# Nanobody mutations at the MerP interface

The target is MerP, the binding protein of a MerTP family mercury (Hg2+) permease from Actinomycetota.

Target sequence: MSEFTADGTDRTTTLKISGLTCEHCVAHVTEELEALPGVKNVSVILNKGGQSVATVVSDVVVDDAALAAAVDEAGDYVLDAVERDAV

Starting nanobody, numbered sequentially along the chain: EVQLVESGGGLVQPGGSLTLSCAASGFTFSLSKMAWYRQAPGKKRELVAGISRRGRTDYMDSVKGRFTISRDNAKNSVYLQMNSLRAEDTAVYYCATKVLVPEGYISRAEQLWGQGTLVTVSS

A model of the two together, with the target as the first chain:
Amino acid sequence: MSEFTADGTDRTTTLKISGLTCEHCVAHVTEELEALPGVKNVSVILNKGGQSVATVVSDVVVDDAALAAAVDEAGDYVLDAVERDAV
Amino acid sequence: EVQLVESGGGLVQPGGSLTLSCAASGFTFSLSKMAWYRQAPGKKRELVAGISRRGRTDYMDSVKGRFTISRDNAKNSVYLQMNSLRAEDTAVYYCATKVLVPEGYISRAEQLWGQGTLVTVSS
């Protein structure tokens, strides 16, 4: 049942994103992040005029390039930072 | 190491055309959004055009319809075709990208710049 190769624990990755202005922007970012392999859940807290926060739960490490590409495909947004759980 | 090297700048008459090139290395170019910025003397550096990894483009209003950004992932290069040039387009043009720089458990975006290439539009 579980994927067991020593690591079945969910990981939480926090993204700081500038440029989100509305619920449709949030929906686009959510869709692109959810499409990444291994992503189970995405939650976005919109901070209009500042850095919005996306929380990405996955069962694999999602690398910086994949996260940045997903945010870029969603629109004219800027991925400012990625914070990962401790290893 | 990450490098962005611009070329193709020069002196051109109003109404003329010029193509800028930017050669990139040291990062995964095909996965990166690329942009052109410009800075006239005494002015703030401003975004001119951007292109996503899949080719979606955006432009500042004043260059829309005159400038075209494009990319060639096989050559790790991005281009800016500038047509119908005006005196106000005179500036140093910079190729740019953002890379996430890991620092422990946090990666932060840093803007990287090339050395710039001067475009002068003068009769």
């Amino acid at each position: 049942m579980s994927e067991f190769t020593a690591d079945g624990t969910d990981r939480t990755t926090t993204l700081k994103i500038s440029g989100l202005t509305c619920e449709h922007c949030v929906a686009h970012v959510t869709e692109e992040l959810e499409a990444l392999p291994g992503v189970k859940n995405v939650s976005v807290i919109l901070n209009k005029g500042g850095q919005s926060v996306a929380t990405v739960v996955s069962d694999v490490v999602v690398d910086d390039a994949a996260l940045a590409a997903a945010v870029d495909e969603a629109g004219d947004y800027v991925l400012d930072a990625v914070e990962r759980d401790a290893v | 190491e990450v490098q962005l090297v611009e070329s193709g700048g020069g002196l051109v008459q109003p109404g003329g055309s010029l193509t800028l090139s930017c050669a990139a290395s040291g990062f995964t170019f095909s996965l990166s959004k690329m942009a052109w910025y410009r800075q006239a003397p005494g002015k703030k550096r401003e975004l001119v055009a951007g292109i996503s990894r899949r080719g979606r483009t955006d432009y500042m209003d004043s260059v829309k319809g005159r400038f075209t950004i494009s990319r060639d992932n096989a050559k790790n290069s991005v281009y800016l075709q500038m047509n119908s040039l005006r005196a106000e387009d005179t500036a140093v043009y910079y190729c740019a990208t953002k890379v996430l720089v890991p620092e422990g458990y946090i990666s932060r975006a840093e803007q990287l710049w090339g050395q710039g290439t001067l475009v002068t539009v003068s009769s």

All structures and binding outcomes here are computed predictions, not measurements.

## The helix and strand contacts

Q: Estimate whether S52R with Y105W improves, impairs or maintains binding.

A: It is predicted to maintain binding, so the starting design remains the reference, meaning the best design so far. In CDR2, Ser52 only grazes target Asp72, whereas Arg52 hydrogen-bonds to the backbone of target Asp72 and Gly75. In CDR3, Trp105 keeps the backbone hydrogen bond with target Arg84 but loses tyrosine's contact with target Ala86. The changes may offset each other.

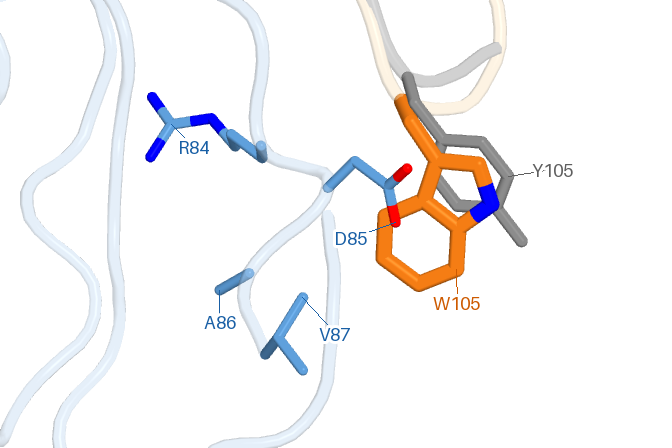
Y105W near target Arg84 and Ala86, with the old side chain gray, the new one orange and target residues blue. Throughout, dashed lines are the polar contacts of just the one model drawn; the discussion ignores those that don't recur across predictions.

Q: After K33R and S107Y, does the nanobody bind more or less avidly?

A: Less avidly, by prediction. In the reference, binder Lys33 forms a salt bridge with target Asp76, while binder Ser107 hydrogen-bonds to target Asp64 and the backbone of target Val82. The mutant cannot be placed reliably, perhaps because tyrosine crowds a site suited to serine.

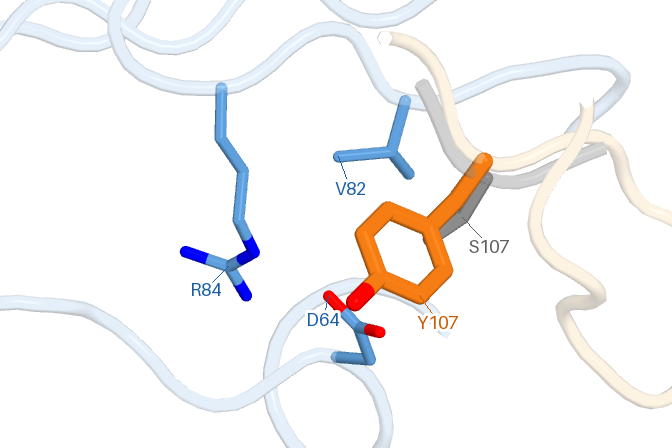
S107Y beside target Asp64, Val82 and Arg84.

## Along CDR3

Q: What's the likely effect of L100W with I106N?

A: A predicted loss in binding. Binder Leu100 rests against target Asp64, Leu79 and Val82, and binder Ile106 against target Glu83. No dependable pose emerges for the mutant, so tryptophan's bulk and asparagine's polarity both remain possible causes.

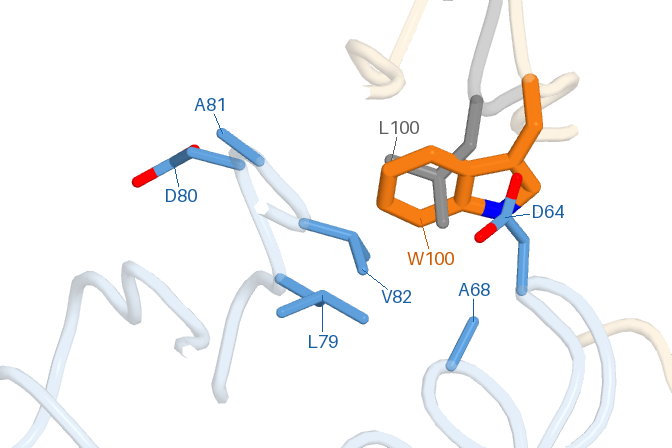
L100W among target Asp64, Leu79 and Val82.

Q: Estimate whether K98I with A109V improves, impairs or maintains binding.

A: It is expected to impair binding. Binder Lys98 contacts target Val78, and binder Ala109 pairs backbones with target Asp80. The mutant's contacts are uncertain, but removing a positive charge may be costly against this acidic surface.

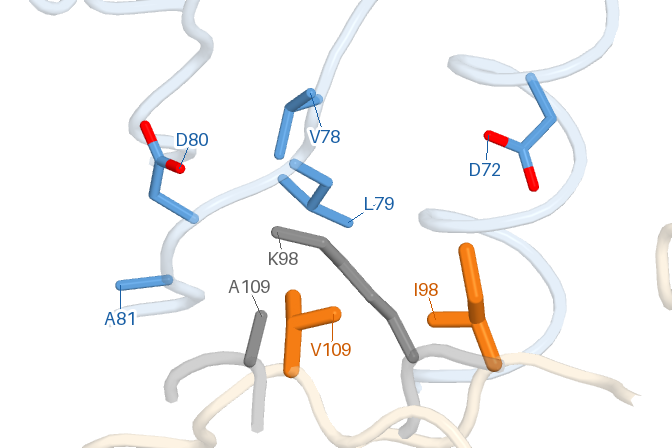
A109V and K98I near target Asp72, Val78 and Asp80.

Q: After L100R and S107W, is binding more or less avid?

A: Less avid, as modelled, with no trustworthy pose. Arginine would bring charge to binder Leu100's partly hydrophobic site, and tryptophan removes binder Ser107's small hydroxyl side chain beside target Asp64. Either could be responsible.

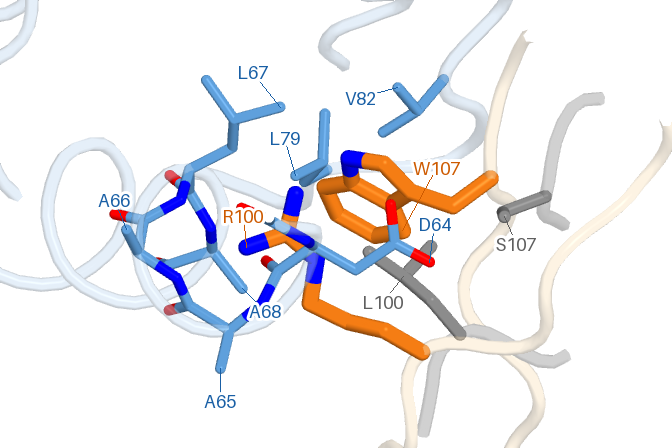
L100R and S107W overlaid on the reference pose, near target Asp64, Leu79 and Val82.

Q: What's the likely effect of L100H with Y105I?

A: No real change is predicted, and neither mutation is kept. Binder His100 still touches target Asp64 and Leu79, trading contact with target Val82 for a hydrogen bond to the Leu79 backbone. Binder Ile105 retains the backbone bond with target Arg84 and leans on target Glu83 and Asp85 instead of Ala86. Both seem to replace what they give up.

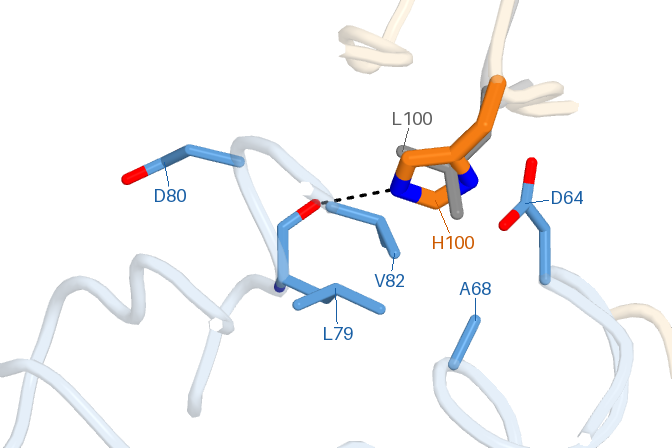
L100H beside target Asp64, Leu79 and Val82.

Q: Estimate whether R56Q with L100Q improves, impairs or maintains binding.

A: It impairs predicted binding. Glutamine cannot reproduce binder Arg56's salt bridge with target Asp76, and it is less hydrophobic than binder Leu100. Without a reliable structure for the mutant, these explanations remain tentative.

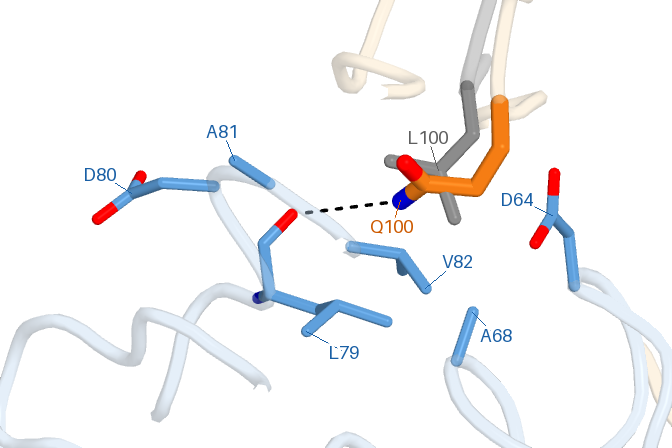
L100Q near target Asp64, Leu79 and Val82.

Q: After K98D and I106F, does the nanobody bind more or less avidly?

A: Less avidly, the prediction suggests, and the pose is unresolved. Binder Asp98 reverses the charge beside target Val78 and may be repelled by nearby acids. Binder Phe106 could also fit less well than isoleucine against target Glu83.

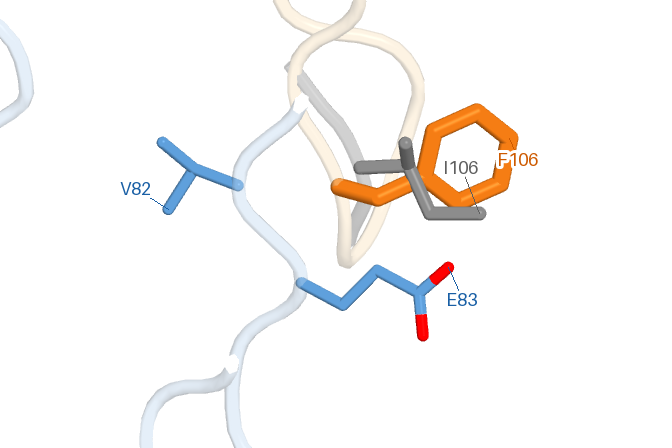
I106F beside target Val82 and Glu83.

## The three loops and the acidic surface

Q: What's the likely effect of K33H with I106V?

A: Computed binding is about the same, so the reference stands. Binder His33 loses the salt bridge with target Asp76 and finds no lasting partner, while binder Val106 preserves the contact with target Glu83. That salt bridge appears dispensable here.

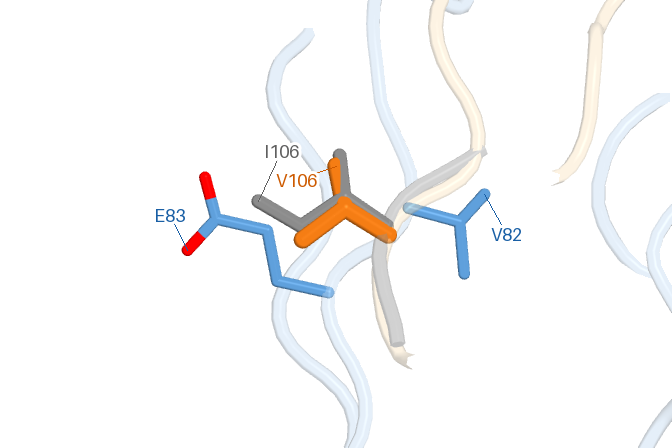
I106V beside target Val82 and Glu83.

Q: Estimate whether R53S with S107Y improves, impairs or maintains binding.

A: It is predicted to impair binding, with no settled pose. Serine cannot keep binder Arg53's salt bridge with target Glu73. However, every mutant with an aromatic replacing binder Ser107 fares worse, which casts suspicion on the tyrosine without isolating it.

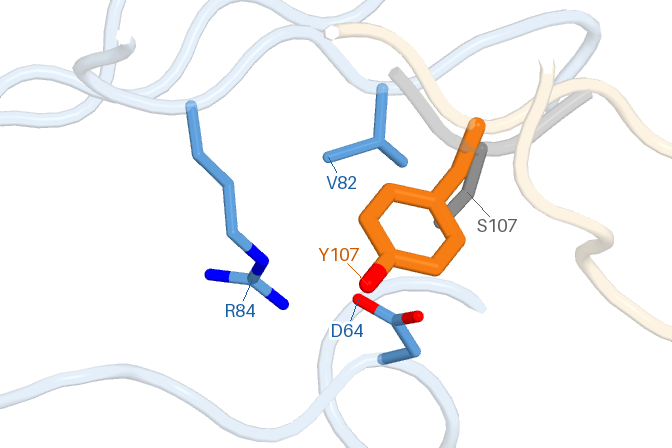
S107Y near target Asp64, Val82 and Arg84.

Q: After S52G and L100F, is binding more or less avid?

A: Less avid, as computed, and the new contacts cannot be established. Binder Ser52 has little contact to lose, though glycine might loosen CDR2. A rigid phenyl ring may also suit target Leu79 and Val82 less well than leucine does.

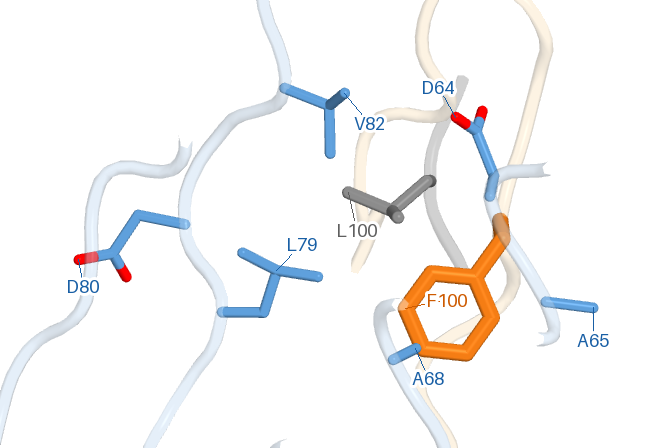
L100F overlaid on the reference pose, near target Asp64, Leu79 and Val82.

Q: What's the likely effect of R53S with A109L?

A: A large predicted gain, and this mutant becomes the reference. Binder Ser53 gives up the salt bridge with target Glu73 and only brushes target Ala69 and Asp72. Binder Leu109, like alanine, lies against target Asp80 and pairs with its backbone. These contacts do not explain the gain, and neither mutation can be credited alone.

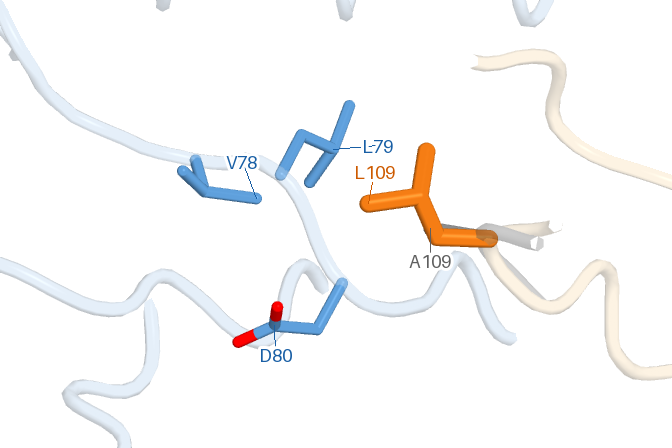
A109L beside target Val78, Leu79 and Asp80.

Q: Estimate whether K98R with P102R improves, impairs or maintains binding.

A: It improves predicted binding, and both mutations join the reference. Binder Arg98, like the lysine it replaces, only skims target Val78, while binder Arg102 exchanges proline's faint contact with target Asp64 for a place near the like-charged target Arg84. The benefit may be indirect: binder Lys33 regains its salt bridge with target Asp76, and binder Arg56 now touches target Gly75 and hydrogen-bonds to its backbone.

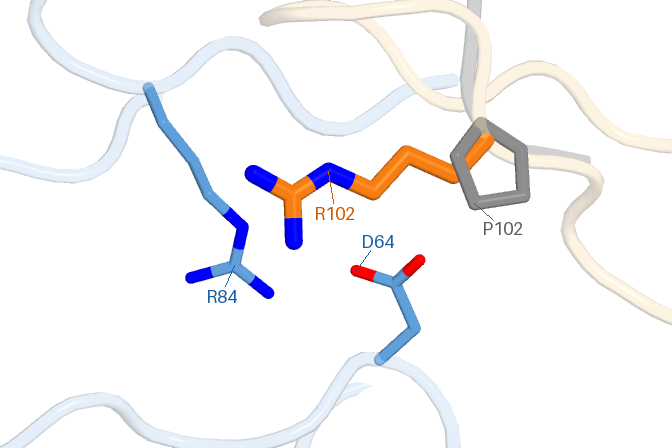
P102R near target Asp64 and Arg84.

Q: After K33R and S52T, does the nanobody bind more or less avidly?

A: More avidly, by prediction, and both mutations are carried forward. Binder Arg33 stays against target Asp72 but loses the bridge to target Asp76. Binder Thr52 keeps the hydrogen bond that serine now makes to target Glu73 and adds packing against Asp72 and Glu73, plausibly through its extra methyl group.

Elsewhere, binder Ser53 gains a hydrogen bond to target Glu73, and binder Arg98 forms a salt bridge with target Asp72 and settles against target Val78.

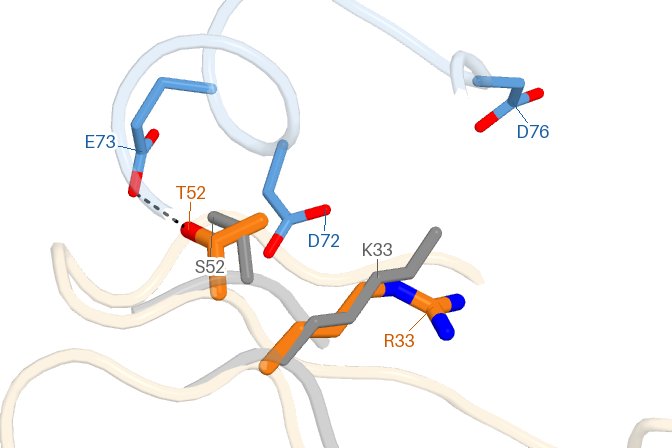
S52T and K33R near target Asp72, Glu73 and Asp76.

## The helix alanines and the target's tail

Q: What's the likely effect of L31T with S53G?

A: A large predicted loss, with no credible pose. In the reference, Leu31 of CDR1 covers target Ala65 and Ala69. Threonine offers these alanines less hydrophobic surface, and glycine lacks binder Ser53's hydroxyl for target Glu73, so both may weaken the hold on the helix.

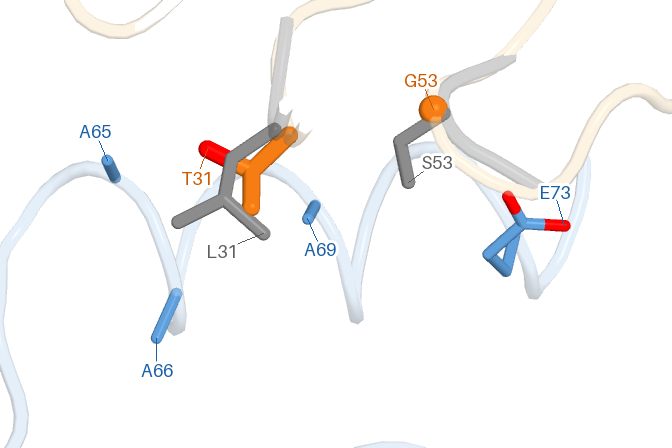
L31T and S53G overlaid on the reference pose, near target Ala65, Ala69 and Glu73.

Q: Estimate whether L31W with R98Y improves, impairs or maintains binding.

A: It is expected to impair binding severely. Binder Trp31 keeps both alanine contacts and also reaches target Ala66, but binder Tyr98 loses the salt bridge with target Asp72 and the contact with target Val78. Losing arginine seems the likelier cause.

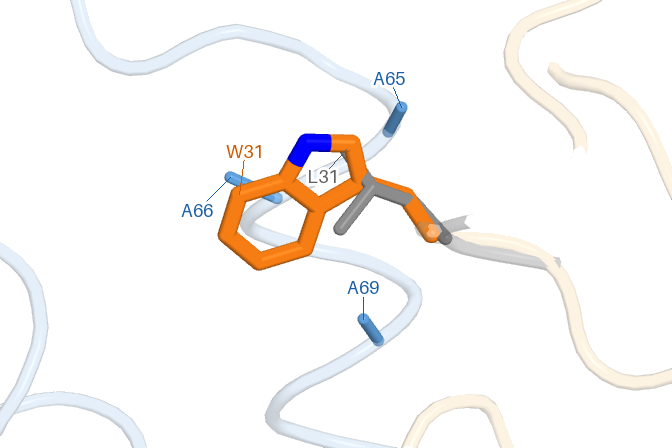
L31W beside target Ala65, Ala66 and Ala69.

Q: After L31I and Y105K, is binding more or less avid?

A: Less avid, as modelled. Binder Ile31 touches target Ala65 but no longer Ala69, and binder Lys105 keeps the backbone bond with target Arg84 but leaves target Ala86. Reduced packing at either site could account for the loss.

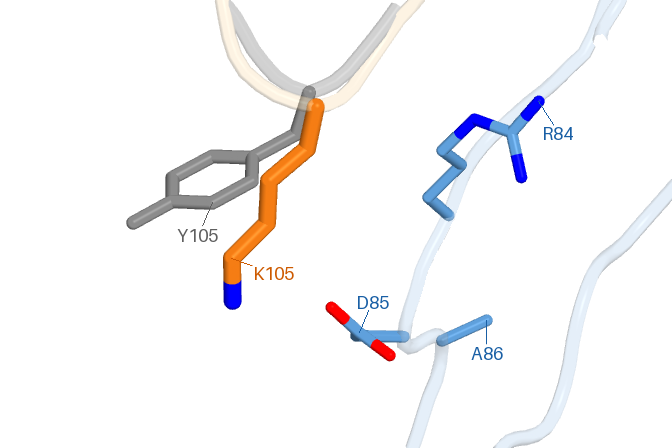
Y105K near target Arg84, Asp85 and Ala86.

Q: What's the likely effect of T52S with Y105S?

A: A large loss in predicted binding. Binder Ser52 still hydrogen-bonds to target Glu73 but lacks threonine's packing. Binder Ser105 loses both the backbone bond with target Arg84 and the contact with target Ala86. A new salt bridge from binder Arg102 to target Asp64 apparently cannot compensate.

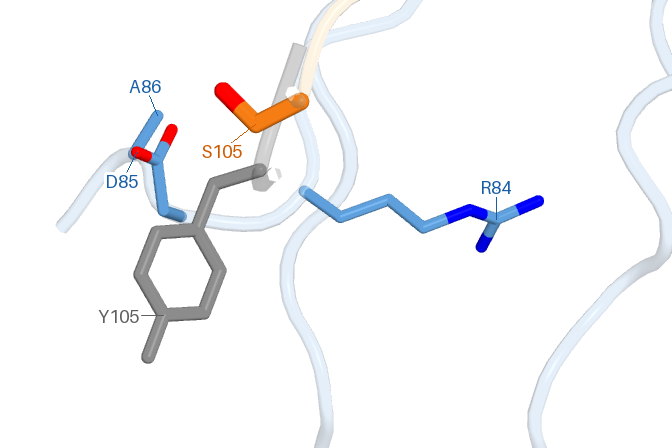
Y105S near target Arg84, Asp85 and Ala86.

## The whole interface

The best design carries K33R, S52T, R53S, K98R, P102R and A109L. It is predicted to bind far better than the start, with a confidently modelled interface.

Final sequence: EVQLVESGGGLVQPGGSLTLSCAASGFTFSLSRMAWYRQAPGKKRELVAGITSRGRTDYMDSVKGRFTISRDNAKNSVYLQMNSLRAEDTAVYYCATRVLVREGYISRLEQLWGQGTLVTVSS

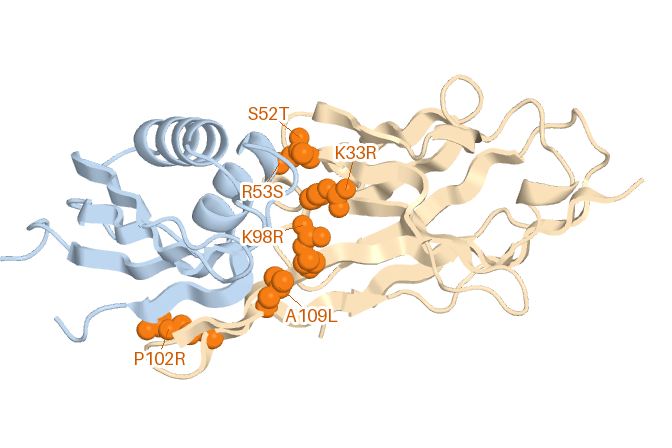
The final complex, with the target pale blue, the binder pale orange and side chains that differ from the start as orange spheres.

Along the target's helix, the predictions favor binder Leu31 over the alanines, small hydroxyl-bearing Thr52 and Ser53 at target Glu73, and Arg33 and Arg98 at target Asp72. Binder Arg54 adds salt bridges with target Glu32 and Glu73.

They also favor a CDR3 that pairs backbones with the target's strand: binder Tyr105, Ser107 and Leu109 meet target Arg84, Val82 and Asp80, respectively. Binder Leu100 and Ile106 supply packing. Histidine appears tolerated at 100, valine at 106, and tryptophan or isoleucine at 105.

Because the mutations come in pairs, individual preferences are inferences. With that caution, the predictions favor avoiding aromatics at binder position 107, loss of positive charge at 98, lysine or serine at 105, replacement of Leu31, and tryptophan, phenylalanine, arginine or glutamine at 100.